# Side-chain edits in a minibinder against a CARD domain-containing protein

A helical protein surface that mixes charged, polar and nonpolar groups poses a chemical problem: a binder must cover the greasy side chains without leaving polar ones stranded away from water. Here that surface belongs to a CARD domain-containing protein from Euteleostomi, and the binder is an 80-residue helical miniprotein. All structures and binding effects described are model predictions, and experiments might show otherwise.

Target sequence: MEGVSEDDLCWLQLDDFRMLLIKTIEPSRITPYLRQCQVISAEDEEQLFNDPGLVIRRRKVGALLDILQRTGVKGYTAFLESLELDYPQLYSRITGKEPNKTFSILIDTAGESGLTACLSLCV

Starting binder sequence: QSPLEILYDLADELQAARDLDRAMAILRRIHDITRAASGEDEREPSVRFNAYRFAIRYFAKNGTASERRRLARFLLRLSQ

A model of the two together, with the target as the first chain:
């Protein structure tokens, strides 16, 4: 037994995607969801957005991923959920799954551009 | 208290709401705060959109057809 936990195994599966994640993600789009999931704290968020060493977006994403890795599978799960919400193509590329679209309003309102715009912002 | 922290508090309150009228009141307040504070914090739009997504998911799963229609019309009015 090599002593590798399943928590560590989930994050190892993301290692191949680390540079793609860093290149692609805007942290401000996903950290509020991660706060609500309690996988980052208010203090973690303060460090990410107020530390002068993390002004550069790519450094901020790297720091975020490091914080989440310490939470094991809980952080992994919440992180994938945040991608499903805000980066659905990235989610699909990483997981091989289609994102869940339960957040869309199931109203047949042909020609109602306001609701369509709202749903597009939510996706 | 910053607008962002107020928004986080309202988002938490929304997660506890089970009544559509209360949920819509919270969503209206989130909307009004993010509109008034536009540009202060780049995370504020995300808090608003997550709140909309939560309400849609909750009432899609737990709401009546009437409640879902009311929520959809409410969100449409807010999007203007």
């Amino acid at each position: 037994m090599e002593g590798v936990s399943e928590d560590d195994l989930c994050w190892l599966q993301l290692d191949d995607f680390r540079m793609l994640l860093i290149k692609t993600i805007e942290p401000s789009r996903i950290t509020p969801y991660l706060r609500q999931c309690q996988v980052i704290s208010a203090e973690d968020e303060e460090q990410l957005f107020n530390d002068p060493g993390l002004v550069i977006r790519r450094r901020k994403v790297g720091a975020l991923l490091d914080i989440l890795q310490r939470t094991g599978v809980k952080g992994y799960t919440a992180f994938l959920e945040s991608l499903e919400l805000d980066y659905p193509q990235l989610y699909s590329r990483i997981t091989g799954k289609e994102p869940n679209k339960t957040f869309s309003i199931l109203i047949d309102t042909a020609g109602e551009s306001g609701l369509t715009a709202c749903l597009s912002l939510c996706v | 208290q910053s607008p962002l922290e107020i928004l986080y508090d309202l988002a938490d309150e929304l997660q506890a709401a089970r009544d559509l009228d209360r949920a819509m009141a919270i969503l209206r307040r989130i909307h009004d705060i993010t509109r008034a504070a536009s540009g202060e914090d780049e995370r504020e739009p995300s808090v608003r959109f997550n709140a909309y997504r939560f309400a849609i998911r909750y009432f899609a799963k737990n709401g009546t057809a009437s409640e879902r229609r009311r929520l959809a019309r409410f969100l449409l009015r807010l999007s203007q």

Each variant is built on the current lead, initially the starting binder, and compared with it.

## Helix 3 and its neighbors

The first variant changes alanine 23 to serine and phenylalanine 49 to leucine, and the calculation strongly disfavors it. Neither original residue, in binder helices 2 and 3 respectively, has steady contact with the target, yet the variant cannot be placed reliably. The contacts do not explain this.

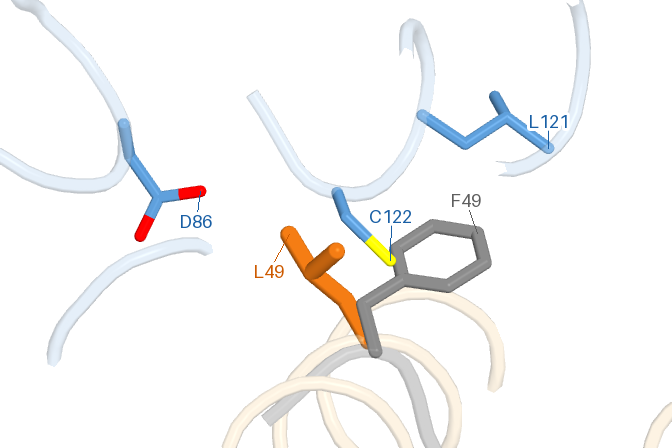
Phenylalanine 49 to leucine, overlaid on the earlier pose near target Asp86, Leu121 and Cys122, with the old side chain gray, the new one orange and target residues blue. In every panel, a dashed line is a polar contact in that particular model; a bond that most other predictions lack is treated as absent in the text.

Changing valine 47 to threonine is strongly disfavored by the calculation. Val47, in helix 3, rests against the ring of target Pro32, whereas the threonine variant has no dependable binding geometry. The edit trades a methyl for a hydroxyl at nearly constant size, which suggests that this contact needs a nonpolar surface.

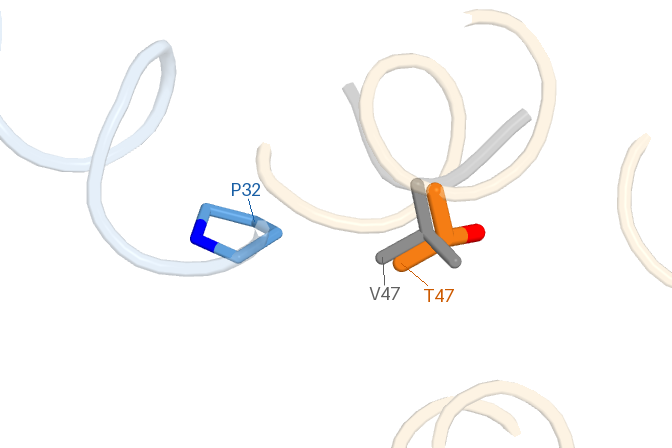
Valine 47 to threonine, with target Pro32.

Tyrosine 8 to phenylalanine, glutamate 42 to arginine, phenylalanine 49 to tyrosine and isoleucine 56 to aspartate are together heavily disfavored. In the lead, Tyr8 of helix 1 lies against target Pro32, Arg35 and Glu45 and hydrogen-bonds to that glutamate. Binder Glu42, in a loop, touches target Ser28 near the like-charged Glu26, while positions 49 and 56 make no lasting contact. The variant's placement is uncertain. Losing the Tyr8 hydroxyl or charging position 56 could be responsible, but neither is isolated.

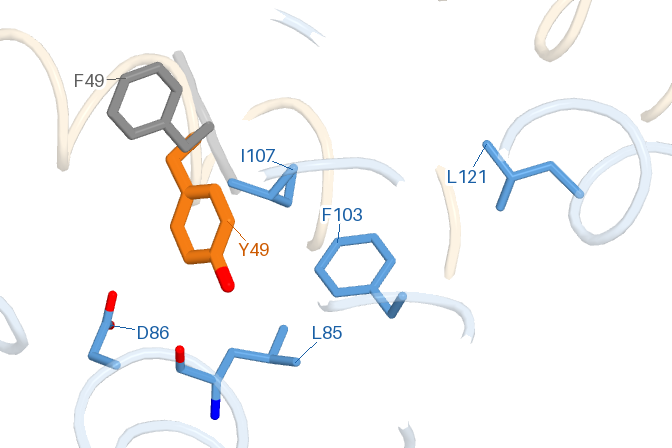
Phenylalanine 49 to tyrosine, with target Leu85, Asp86, Phe103, Ile107 and Leu121.

The calculation favors alanine 11 to serine combined with serine 46 to alanine, and this variant becomes the current lead. Position 11 only grazes target Gln36, before and after. Ala46 gives up the serine's hydrogen bond to the backbone of target Arg29 but still touches Arg29 and Pro32. The binder shifts, and its Leu76 leaves target Leu115. A methyl group may suit the proline, although the gain belongs to the pair of edits.

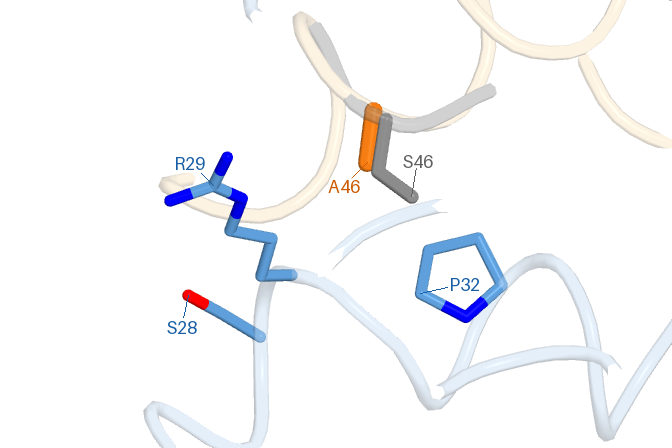
Serine 46 to alanine, with target Ser28, Arg29 and Pro32.

A variant with glutamate 42 to isoleucine and arginine 53 to glutamate is sharply disfavored. Binder Arg53 had touched target Leu85 and Phe103 and formed a salt bridge with Asp86, and the variant has no credible placement. Putting one carboxylate near another plausibly causes repulsion, though the change beside target Ser28 and Glu26 may also contribute.

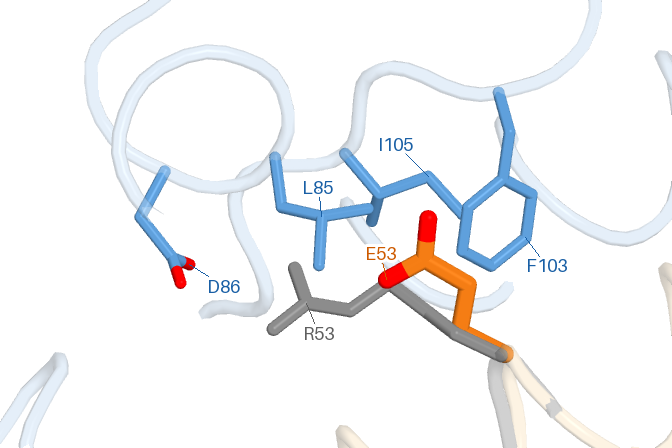
Arginine 53 to glutamate, overlaid on the earlier pose near target Leu85, Asp86, Phe103 and Ile105.

Arginine 48 to glutamine is disfavored by the calculation. Neither side chain at this helix 3 position holds a contact with the target. The binder shifts and its Glu42 gains a hydrogen bond to target Ser28, which does not account for the decline. The lost positive charge may matter indirectly.

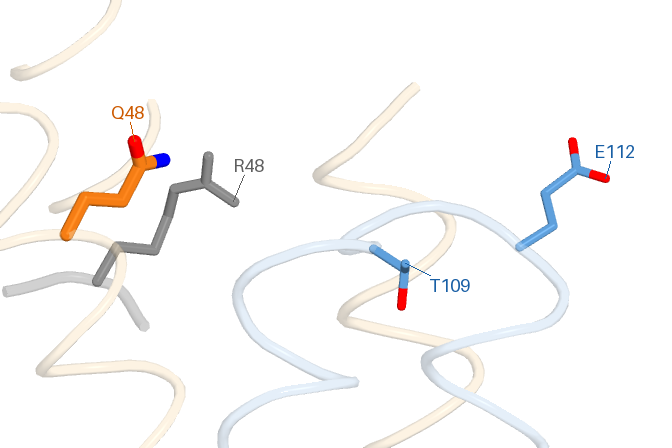
Arginine 48 to glutamine, with target Thr109 and Glu112.

Made alone, phenylalanine 49 to tyrosine is essentially neutral in the calculation, and the lead is kept. Binder Phe49 touches target Ile107 in this lead, but the more polar tyrosine has no steady partner. Meanwhile, binder Arg53 gains a hydrogen bond to the backbone of target Leu85, so the changes may offset each other.

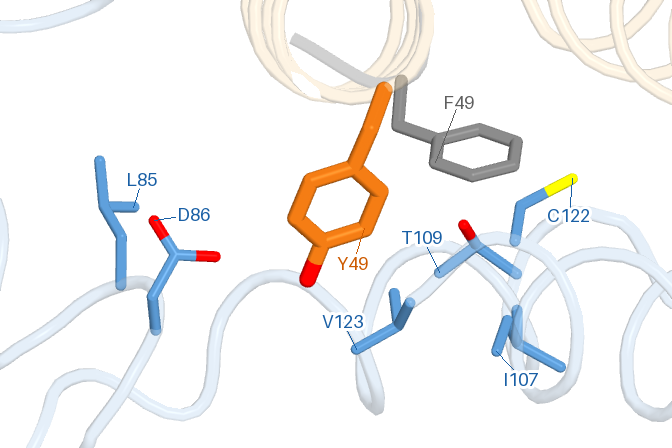
Phenylalanine 49 to tyrosine, with target residues including Leu85, Asp86 and Ile107.

## The target helix bearing Pro32 and Gln36

Alanine 46 to asparagine is favored by the calculation and is carried forward. Where alanine simply touched target Arg29 and Pro32, the amide hydrogen-bonds to the Arg29 backbone while keeping the proline contact. As the binder shifts, Ser11 settles against target Gln36 and hydrogen-bonds to it, and binder Gln15 bonds to the Gln36 backbone. These gains apparently outweigh looser contact between binder Arg43 and target Glu45 and the loss of the Arg53 salt bridge to Asp86.

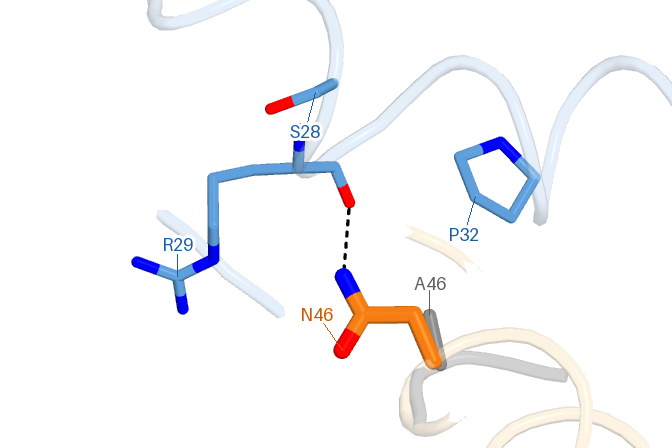
Alanine 46 to asparagine, with target Ser28, Arg29 and Pro32.

The calculation favors alanine 51 to threonine, which joins the current lead. Ala51, in helix 3, only brushes target Gln36, whereas Thr51 hydrogen-bonds to it. A glutamine amide can both donate and accept hydrogen bonds, so a nearby hydroxyl is a natural partner and the likely source of this gain.

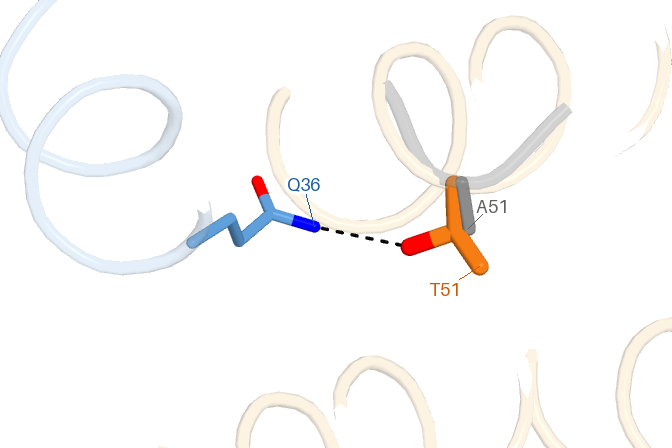
Alanine 51 to threonine, with target Gln36.

Asparagine 50 to tyrosine is strongly disfavored. Binder Asn50 lies against target Tyr33 and hydrogen-bonds to Gln36. Tyr50 reaches further, touching Pro32, Tyr33 and Leu85 and bonding to Asp86 and the Arg29 backbone, but it has no bond to Gln36. The binder moves: its Gln15 and Val47 backbone also lose their bonds to Gln36, and Asn46 switches from the backbone of target Arg29 to that of Ser28. Binder Ile56 newly meets target Leu119. The bulky ring seems to buy its contacts at the expense of the network around Gln36.

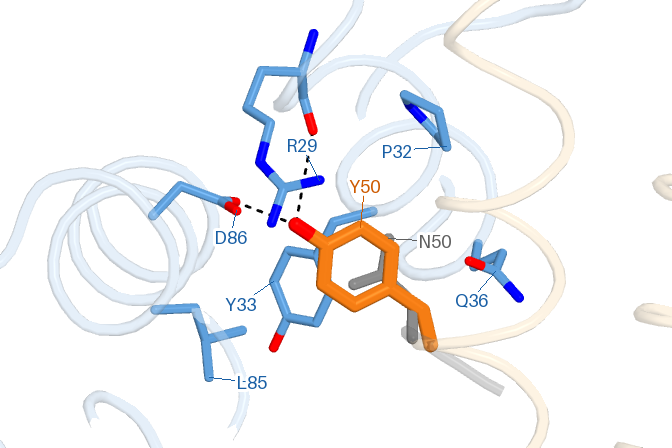
Asparagine 50 to tyrosine, with target Arg29, Pro32, Tyr33, Gln36, Leu85 and Asp86.

Combining tyrosine 8 to phenylalanine, arginine 43 to tyrosine, asparagine 46 to glutamate and phenylalanine 49 to leucine gives a variant that is heavily disfavored. No reliable complex emerges. The edits remove the groups that pair with target Glu45, namely the Tyr8 hydroxyl and the Arg43 positive charge. Glu46 also cannot donate a hydrogen bond to the target Arg29 backbone as asparagine can. Binder Phe49 has no steady contact to lose. The individual costs cannot be separated.

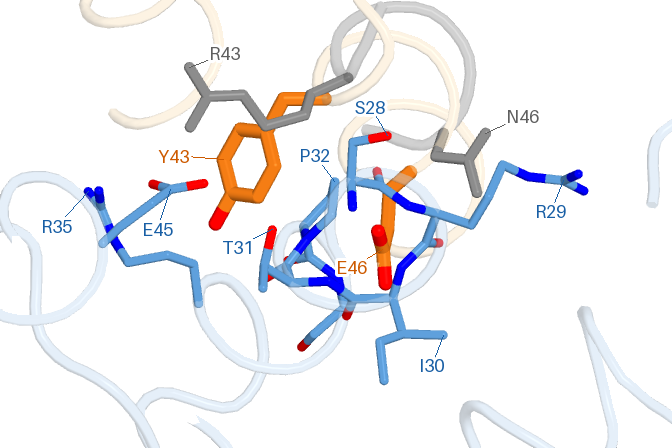
Arginine 43 to tyrosine and asparagine 46 to glutamate, overlaid on the earlier pose near target residues including Ser28, Arg29, Pro32 and Glu45.

## The target helix bearing Phe103 and Ile107

Asparagine 46 to alanine, phenylalanine 49 to leucine, isoleucine 56 to phenylalanine and serine 79 to leucine are jointly favored by the calculation, and all enter the current lead. Ala46 keeps the contact with target Pro32 but drops the bond to Arg29. Previously unengaged positions now meet the target: Leu49 touches Phe103 and Ile107, and Leu79 of helix 4 touches Ile107. Phe56 adds target Thr102 to the isoleucine's contacts with Phe103 and Leu106.

With the accompanying shift, binder Tyr52 reaches target Phe103, and binder Leu75 and Leu76 reach Leu106. Broader burial of this nonpolar patch probably explains the gain, but no single edit can be credited. Leu49 also appears in strongly disfavored variants, so its value may depend on its neighbors.

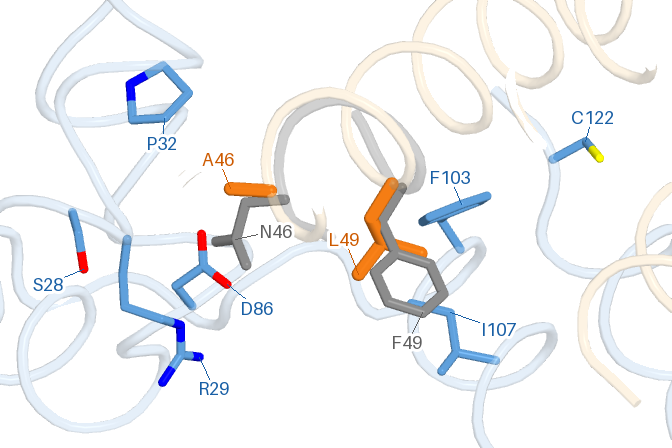
Asparagine 46 to alanine and phenylalanine 49 to leucine, with target residues including Arg29, Pro32, Phe103 and Ile107.

## The rim and the central face

Glutamine 15 to arginine with alanine 65 to proline leaves the calculated outcome about unchanged, and neither edit is kept. Arg15, in helix 1, preserves the glutamine's hydrogen bond to the backbone of target Gln36, consistent with either donor serving there. Position 65, in helix 4, stays out of contact.

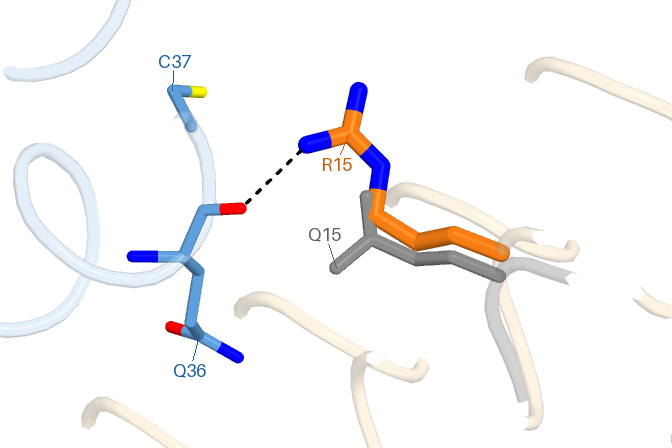
Glutamine 15 to arginine, with target Gln36 and Cys37.

The calculation strongly disfavors the combination of glutamate 5 to leucine, glutamate 42 to glutamine, threonine 51 to serine and phenylalanine 56 to glutamine. In the lead, Glu5 forms a salt bridge with target Arg35, Thr51 bonds to Gln36, and Phe56 covers Thr102, Phe103 and Leu106. The variant has no trustworthy placement, even though it removes binder acids lying near target Glu45 and Glu26. The lost salt bridge and a polar amide on the nonpolar patch are both plausible causes.

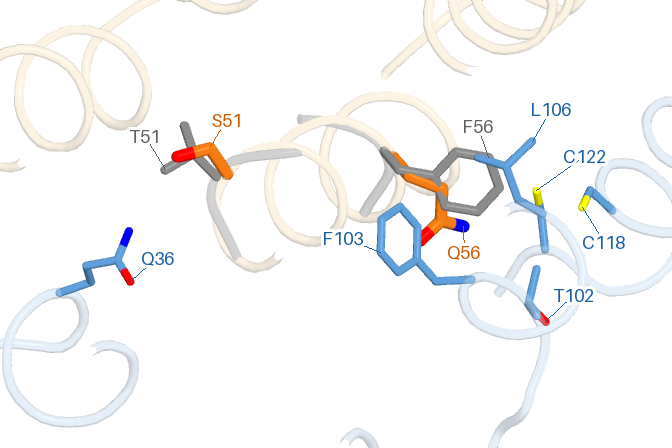
Phenylalanine 56 to glutamine and threonine 51 to serine, overlaid on the earlier pose near target residues including Gln36, Thr102, Phe103 and Leu106.

Glutamate 44 to leucine is sharply disfavored by the calculation. Neither residue at this helix 3 position steadily touches the target, yet the binder docks differently. Direct contacts offer no explanation, and the glutamate may have a role within the binder itself.

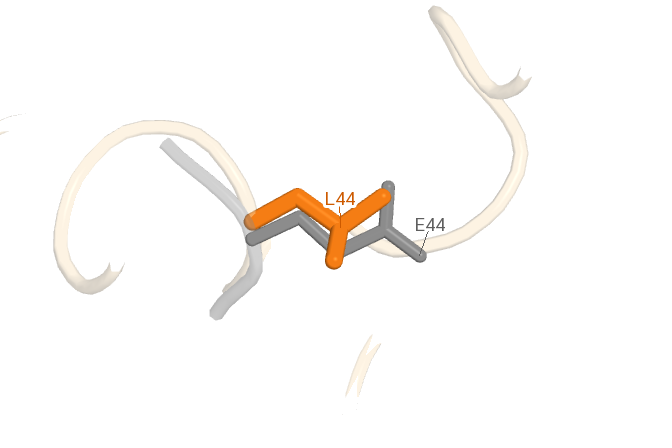
Glutamate 44 to leucine, with the old binder overlaid on the new pose and no target residue close enough to draw.

Serine 66 to aspartate is disfavored. This helix 4 position has no target contact in either form. Binder Glu42 again gains a hydrogen bond to target Ser28, and the contacts leave the decline unexplained.

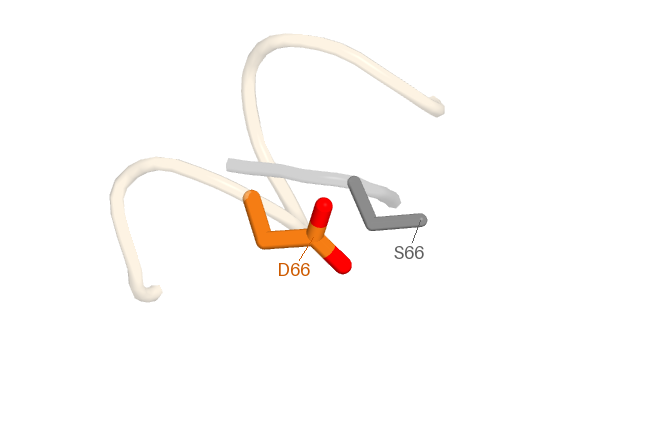
Serine 66 to aspartate, with no target residue close enough to draw.

The calculation disfavors phenylalanine 54 to methionine. The helix 3 ring spans target Tyr33, Gln36 and Cys37, while methionine misses the cysteine. Binder Arg57 trades its hydrogen bond to target Tyr33 for contact with Phe103, and binder Leu49 and Tyr52 lose touch with Phe103. A broad, rigid ring may hold this face in register better than a flexible chain.

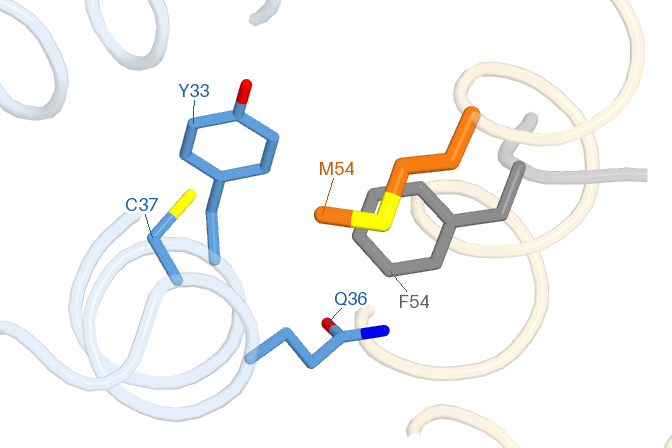
Phenylalanine 54 to methionine, with target Tyr33, Gln36 and Cys37.

## What the target wants from a binder

The best design is the lead carrying Ser11, Ala46, Leu49, Thr51, Phe56 and Leu79 in place of the starting residues. The calculation strongly favors it over the starting binder and places it on the target with confidence.

Final binder sequence: QSPLEILYDLSDELQAARDLDRAMAILRRIHDITRAASGEDEREPAVRLNTYRFAFRYFAKNGTASERRRLARFLLRLLQ

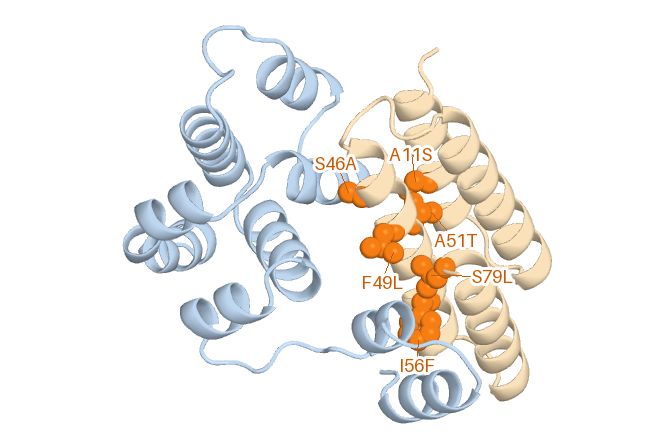
The whole final complex, with the target pale blue, the binder pale orange and side chains that differ from the start as orange spheres.

The predictions favor compact hydrogen-bonding partners around target Gln36, supplied by binder Ser11, Asn50 and Thr51, with a donor at position 15 for its backbone. They favor nonpolar Val47 against target Pro32 and aromatic Phe54 across Tyr33, Gln36 and Cys37. Position 46 accommodates alanine or asparagine, depending on context.

Over target Phe103, Leu106 and Ile107, the predictions favor a continuous hydrophobic surface, formed by binder Leu49, Tyr52, Phe56, Leu75, Leu76 and Leu79 alongside Arg53. The best design also retains Tyr8 and Arg43 against target Glu45, and Glu5 against Arg35. The evidence for these groups comes from combined edits and modelled contacts, so their individual worth is uncertain.

The predictions argue against a hydroxyl at binder position 47, a bulky ring at 50 and methionine at 54, and more tentatively against an acid at 53 or a polar residue at 56. They also favor leaving Glu44, Arg48 and Ser66 in place, although none of these steadily touches the target.